Student: The target is an SCP2 domain-containing protein from a Gammaproteobacteria bacterium, and the binder is a nanobody.

Target: MDGKQVNKMADQRQAGTSYQLAQEIFVQGLAGDPANREFMGRHNRTIQFEIEGEPPFIVEVRDGRVAMREGVLADPDLGVKANPDVFRQVFRGLMSPGEAWMDDKWWVGGAFSDYVGTSWMMRLIKAGIRSRMQQIW

Starting nanobody: EVQLVESGGGLVQPGGSLRLSCAASGYPVSSNTMGWYRQAPGKGREFVAAITSGGYTVYADSVKGRFTISRDNSKNTVYLQMNSLRAEDTAVYYCAAIFWGRSWITYWGQGTQVTVSS

Modelled complex:
Amino acid sequence: MDGKQVNKMADQRQAGTSYQLAQEIFVQGLAGDPANREFMGRHNRTIQFEIEGEPPFIVEVRDGRVAMREGVLADPDLGVKANPDVFRQVFRGLMSPGEAWMDDKWWVGGAFSDYVGTSWMMRLIKAGIRSRMQQIW
Amino acid sequence: EVQLVESGGGLVQPGGSLRLSCAASGYPVSSNTMGWYRQAPGKGREFVAAITSGGYTVYADSVKGRFTISRDNSKNTVYLQMNSLRAEDTAVYYCAAIFWGRSWITYWGQGTQVTVSS
Repeated sequence: MDGKQVNKMADQRQAGTSYQLAQEIFVQGLAGDPANREFMGRHNRTIQFEIEGEPPFIVEVRDGRVAMREGVLADPDLGVKANPDVFRQVFRGLMSPGEAWMDDKWWVGGAFSDYVGTSWMMRLIKAGIRSRMQQIW
Repeated sequence: EVQLVESGGGLVQPGGSLRLSCAASGYPVSSNTMGWYRQAPGKGREFVAAITSGGYTVYADSVKGRFTISRDNSKNTVYLQMNSLRAEDTAVYYCAAIFWGRSWITYWGQGTQVTVSS
């Protein structure tokens, strides 16, 4: 078995790696910074994340708070589908979520995925990244 | 046209087992995420289990270790093996086919009743 096959097996066994990064950004960063609470409170939305080869997970934003769990909602308000490399680049601040969306590198859908709803979600992600980076620098 | 037909429900004693089937037509079950959801009287539908197009499975905490989702692409059918059934598993069980790319569309079966009663 060459190193590429071992690396693919190790990547698959890192189930929840995107989940852990999302938790860092949404729970520790976004929700952990009181400056974000008014903006978070403007909408109550569920966001479904489907990351290729990883456990799907749900981010619920409700009354200015965030909760996360693994699972698949049948009718989420918003949804994001991405490969894990694009997800990590966005959630580590190496690629903006707007660029990923405009360049078709990840997909956004759901009942509230119009320009306003998608922009609100993108701003949440950017705010979470900004707050988290301020915490660890 | 996408159609999903559940079968295999019934009355079973606590600790018993059932296997639910979801036969799909007009849609390959390997193409997108397939899921099982359940609804108890007076409650909303809740997630039970899903299998992604790539074959990754995910379960609600309340059913982990007791339920197994699988699919047979040659029969275009998704299964839910339910073991160690409890009274709180009583519900109508629905199969769902979840399509999403640029838009999100969910197709539902009509449901199959599972009753766990002594």

Numbering each chain sequentially, how do they sit together?

Tutor: Every structure and outcome here is computed, with no binding measurements behind it. The nanobody's Thr33, Tyr37, Phe47 and Ala50 surround target Val72, while Thr106 and Trp108 meet target Ala74. CDR2 lies against the target's Glu54, Pro56 and Glu70, and Trp100 in CDR3 rests on its strands. Each mutant is compared with the parent, the best design so far.

Student: Trp104 in CDR3 packs against target Gln48, Pro76 and Gly79. Is Trp104Met harmful or helpful?

Tutor: Neither; it is predicted to be roughly neutral, so the parent stays. Methionine touches target Pro76 and Gly110, suggesting that the large ring is dispensable.

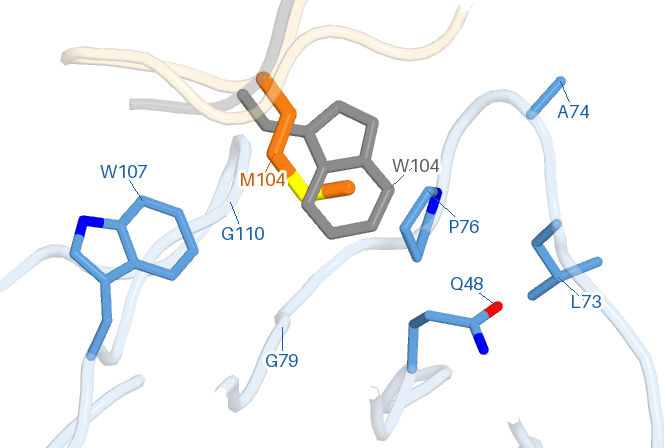
Trp104Met near target Gln48, Pro76 and Gly110, with the old side chain gray, the new one orange and target residues blue. The close-ups each come from a single predicted structure, whose polar contacts are dashed; the discussion ignores those that don't recur across predictions.

Student: Tyr56 in CDR2 leans on target Glu54. Would you keep Tyr56Gly or drop it?

Tutor: Keep it as the new parent; predicted binding improves. Glycine only grazes target Gly53, Glu54 and Pro56, but the binder's Thr52 now reaches target Glu50. Removing the ring probably lets CDR2 settle closer.

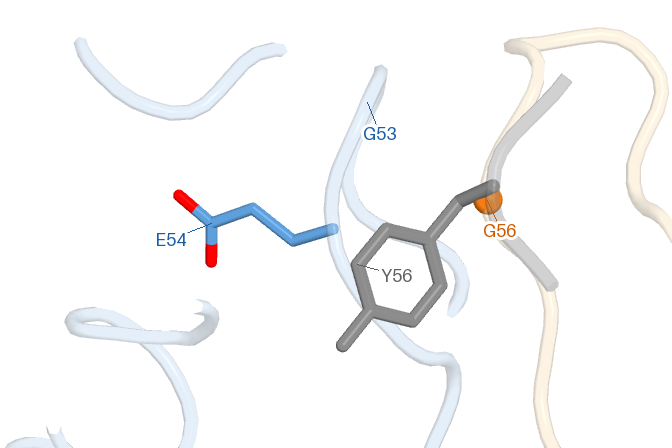
Tyr56Gly beside target Gly53 and Glu54, with the old binder laid onto the new pose.

Student: In this parent's CDR3, Ser103 has no lasting contact, while Trp104 touches target Pro76 and Gly110 and hydrogen-bonds to Ala74's backbone. Is Ser103Pro/Trp104Ile an upgrade or a downgrade?

Tutor: A predicted upgrade, and both mutations carry forward. Proline meets target Ala111, and isoleucine keeps the packing without the hydrogen bond. The binder's Gly101 gains a backbone bond to target Gly110, and Arg102 bonds to target Ser113. The loop may be stiffer and better fitted, but neither mutation can be credited alone.

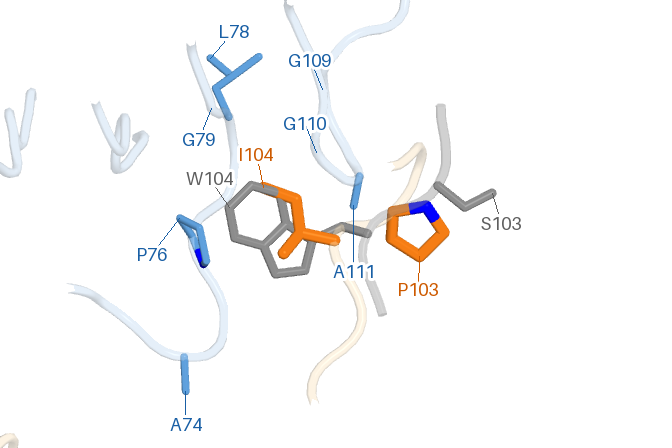
Ser103Pro/Trp104Ile near target Pro76, Gly110 and Ala111.

Student: Neighboring Ile105 has no steady hold on the target. Does Ile105Thr hurt or help?

Tutor: Neither, by prediction, and the parent stands. Threonine makes no lasting contact either, which probably explains the indifference.

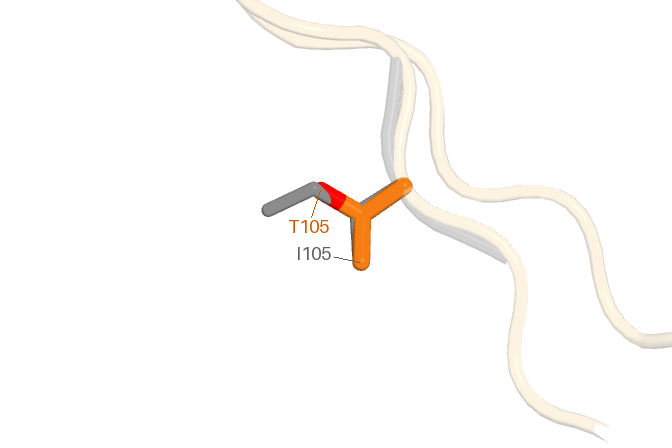
Ile105Thr, with no target residue close enough to draw.

Student: Val58 in CDR2 touches target Pro56, Glu70 and Gly71. Keep Val58Ala or drop it?

Tutor: Keep it; modelled binding improves, making this the parent. Alanine still meets Pro56 and Glu70, and the backbone of the binder's Tyr59 now hydrogen-bonds to Glu70. A smaller side chain seems to allow a closer approach.

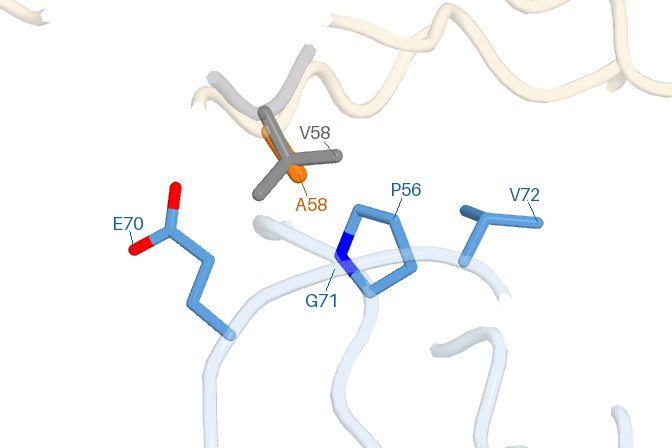
Val58Ala among target Pro56, Glu70 and Gly71.

Student: Ile104 rests on target Pro76 and Gly110. Is Ile104Val an upgrade or a downgrade?

Tutor: A sideways move in the predictions, so isoleucine stays. Valine retains only Pro76. The binder's Trp100 loses target Val80, while Arg102 gains a bond to target Val108's backbone. Position 104 appears to accept various hydrophobic residues.

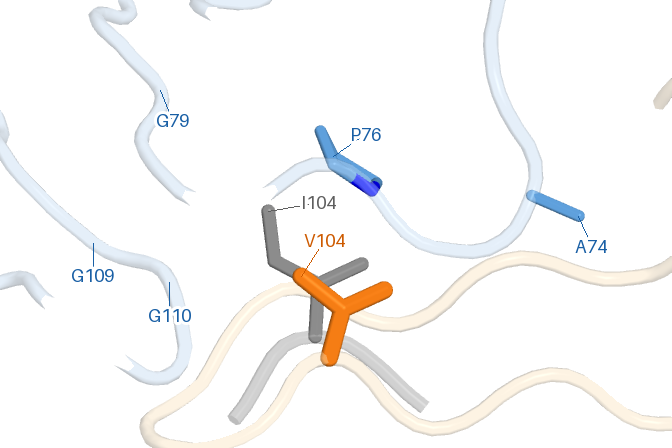
Ile104Val near target Pro76 and Gly110.

Student: Ala58 sits against target Pro56 and Glu70. Is Ala58Glu harmful or helpful?

Tutor: Very harmful to predicted binding, so alanine remains. Glutamate touches more, adding target Pro55 and Gly71, but brings its negative charge close to Glu70, and the binder's Tyr59 loses its bond there. Repulsion and crowding are the likely causes.

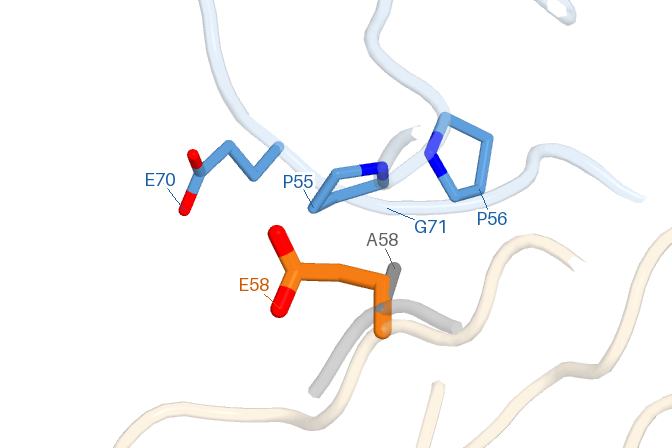
Ala58Glu beside target Pro55, Pro56 and Glu70.

Student: Tyr59 in CDR2 bonds to target Glu70 through its backbone. Would you keep Tyr59Phe?

Tutor: Either way would do; predicted binding hardly shifts, and the parent stays. Phenylalanine preserves the bond, which needs no side-chain hydroxyl.

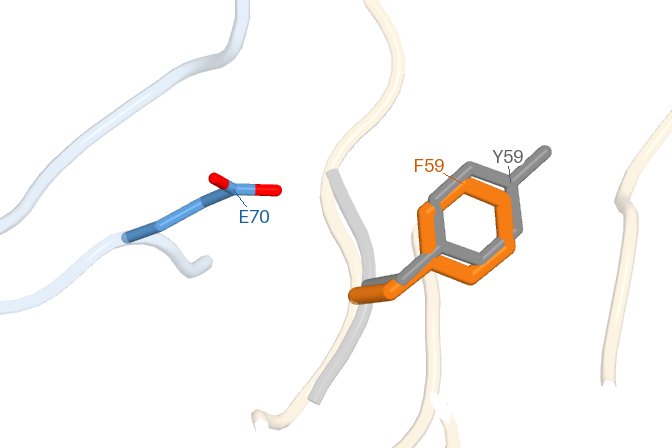
Tyr59Phe beside target Glu70.

Student: Pro28 in CDR1 has no stable contact, and Gly56 just brushes target Gly53, Glu54 and Pro56. Is Pro28Thr/Gly56Ala an upgrade or a downgrade?

Tutor: Neither, as modelled, so neither mutation carries forward. Threonine stays clear, while alanine meets Gly53 and Glu54. The binder's Tyr37 gains packing on target Ala74 and Arg102 bonds to target Val108, but a backbone bond between binder Gly54 and target Gly53 disappears. A methyl group seems tolerable at 56, at least in this pairing.

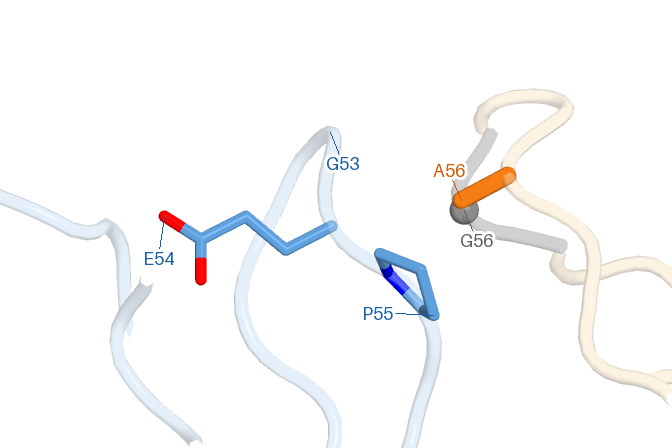
Gly56Ala beside target Gly53 and Glu54.

Student: Thr52 in CDR2 contacts target Glu50 and Pro56. Does Thr52Val harm or help?

Tutor: It harms the predicted complex, so threonine stays. Valine keeps both contacts. Again Arg102 gains its bond to target Val108 and Gly54 loses its bond to target Gly53, but the previous mutant tolerated that. More plausibly, a hydroxyl suits the charged Glu50 better than a methyl does.

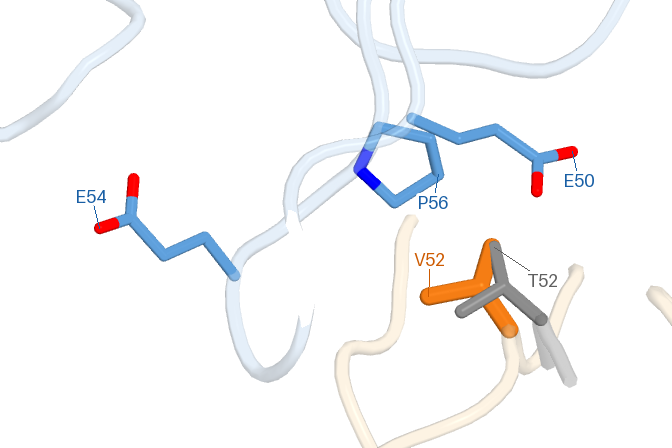
Thr52Val near target Glu50 and Pro56.

Student: Thr106 in CDR3 packs against target Ala74 and hydrogen-bonds to its backbone. Keep Thr106Tyr or drop it?

Tutor: Drop it; predicted binding suffers badly. Tyrosine keeps those contacts and adds target Asp75 and Pro76, yet the binder loses bonds from Gly54 to target Gly53 and from Arg102 to target Ser113. The ring may push the nanobody out of position.

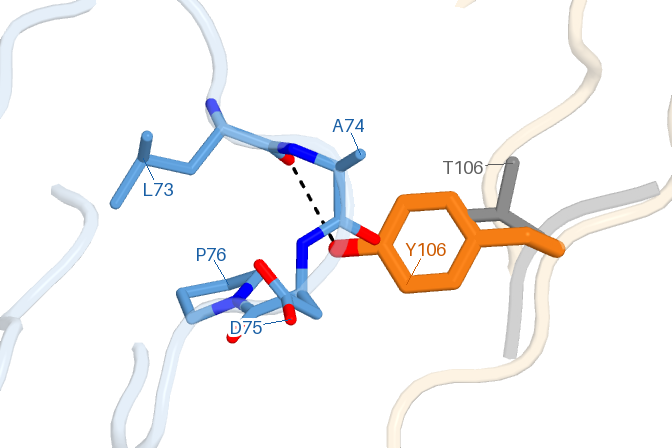
Thr106Tyr against target Ala74, Asp75 and Pro76.

Student: Gly56 still only skims the target's loop at Gly53 and Glu54. With the parent's other changes in place, is Gly56Tyr an upgrade or a downgrade?

Tutor: A large predicted downgrade, so glycine remains. Tyrosine packs against both residues, with the same bond gained at Arg102 and lost at Gly54. Since the alanine-bearing mutant shares those changes, bulk is the likelier problem.

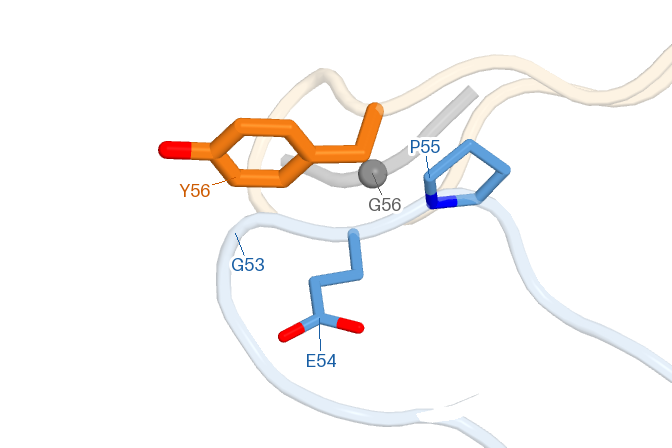
Gly56Tyr beside target Gly53, Glu54 and Pro55.

Student: Back to Tyr59 and its backbone bond with target Glu70. Is Tyr59Ser harmful or helpful?

Tutor: Roughly neutral in the model, leaving the parent unchanged. Serine has no steady contact, so neither the ring nor that bond looks essential. The bond alone therefore probably doesn't explain the results at 58.

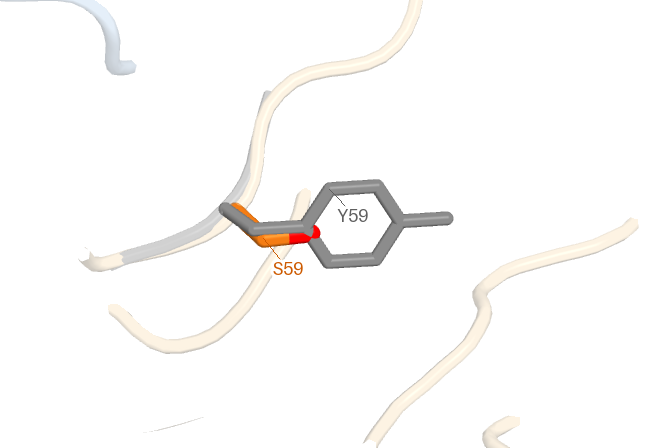
Tyr59Ser, with the old binder laid onto the new pose and no target residue close enough to draw.

Student: Gly56 grazes the target's Gly53 loop, and Thr106 holds target Ala74. Would you keep Gly56Phe/Thr106Lys?

Tutor: Drop it; predicted binding is far worse. No reliable placement emerges, so there are no contacts to interpret. Both positions have already fared poorly with larger residues, but the blame can't be divided.

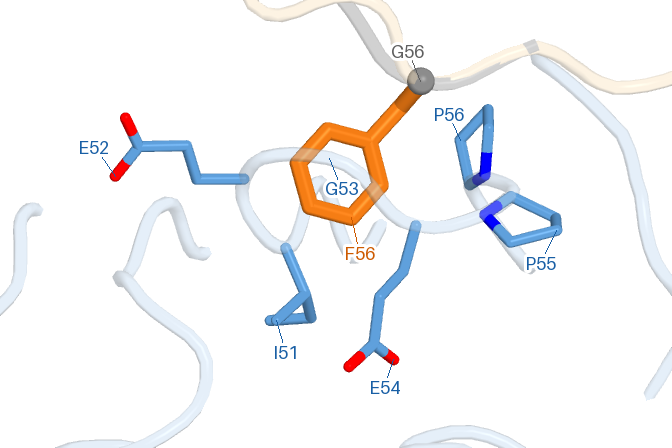
Gly56Phe near target Gly53, Glu54 and Pro55, with the mutant laid onto the earlier design's pose.

Student: Thr33 in CDR1 now hydrogen-bonds to target Glu50 and touches Val72. Is Thr33Gly an upgrade or a downgrade?

Tutor: A predicted downgrade, so threonine stays. Glycine loses both contacts, suggesting that this side chain usefully serves a polar and a hydrophobic neighbor at once.

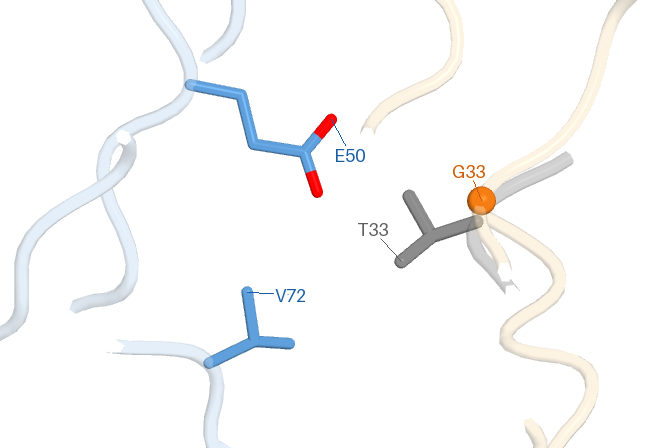
Thr33Gly near target Glu50 and Val72.

Student: Which design comes out best?

Tutor: The one carrying Tyr56Gly/Val58Ala/Ser103Pro/Trp104Ile. It is predicted to bind far better than the start, with a confidently modelled interface.

Final nanobody: EVQLVESGGGLVQPGGSLRLSCAASGYPVSSNTMGWYRQAPGKGREFVAAITSGGGTAYADSVKGRFTISRDNSKNTVYLQMNSLRAEDTAVYYCAAIFWGRPIITYWGQGTQVTVSS

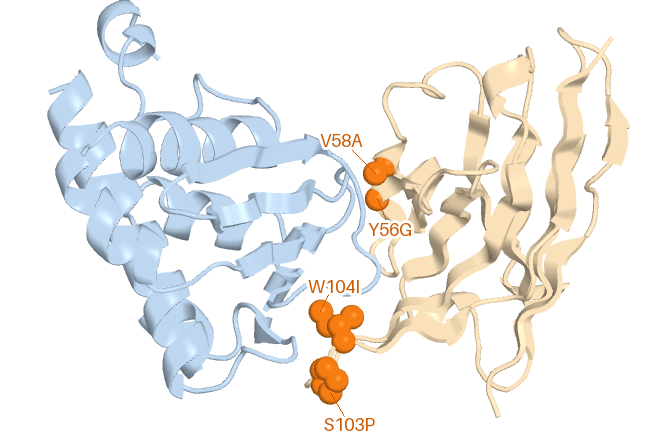
The final complex, with the target pale blue, the binder pale orange and side chains that differ from the start as orange spheres.

Student: So what does this target want from a binder?

Tutor: The predictions favor threonines at binder positions 33 and 52, beside target Glu50, and a compact threonine at 106 against target Ala74. They favor very small residues at 56 and 58. In CDR3 they favor Pro103 paired with a medium-sized hydrophobic residue at 104, while Gly101 and Arg102 hydrogen-bond to the target's loop at Gly110 and Ser113. Positions 59 and 105 look permissive.

Other modelled contacts go untested by mutation: Trp100 across the target's strands, Tyr37, Phe47 and Ala50 around target Val72, Trp108 on target Ala74, and Lys64's salt bridge with target Glu70.

The predictions argue against bulk at 56 or 106, negative charge at 58, and removing the threonines near Glu50. Close fit and compatible chemistry appear to matter more than touching additional residues.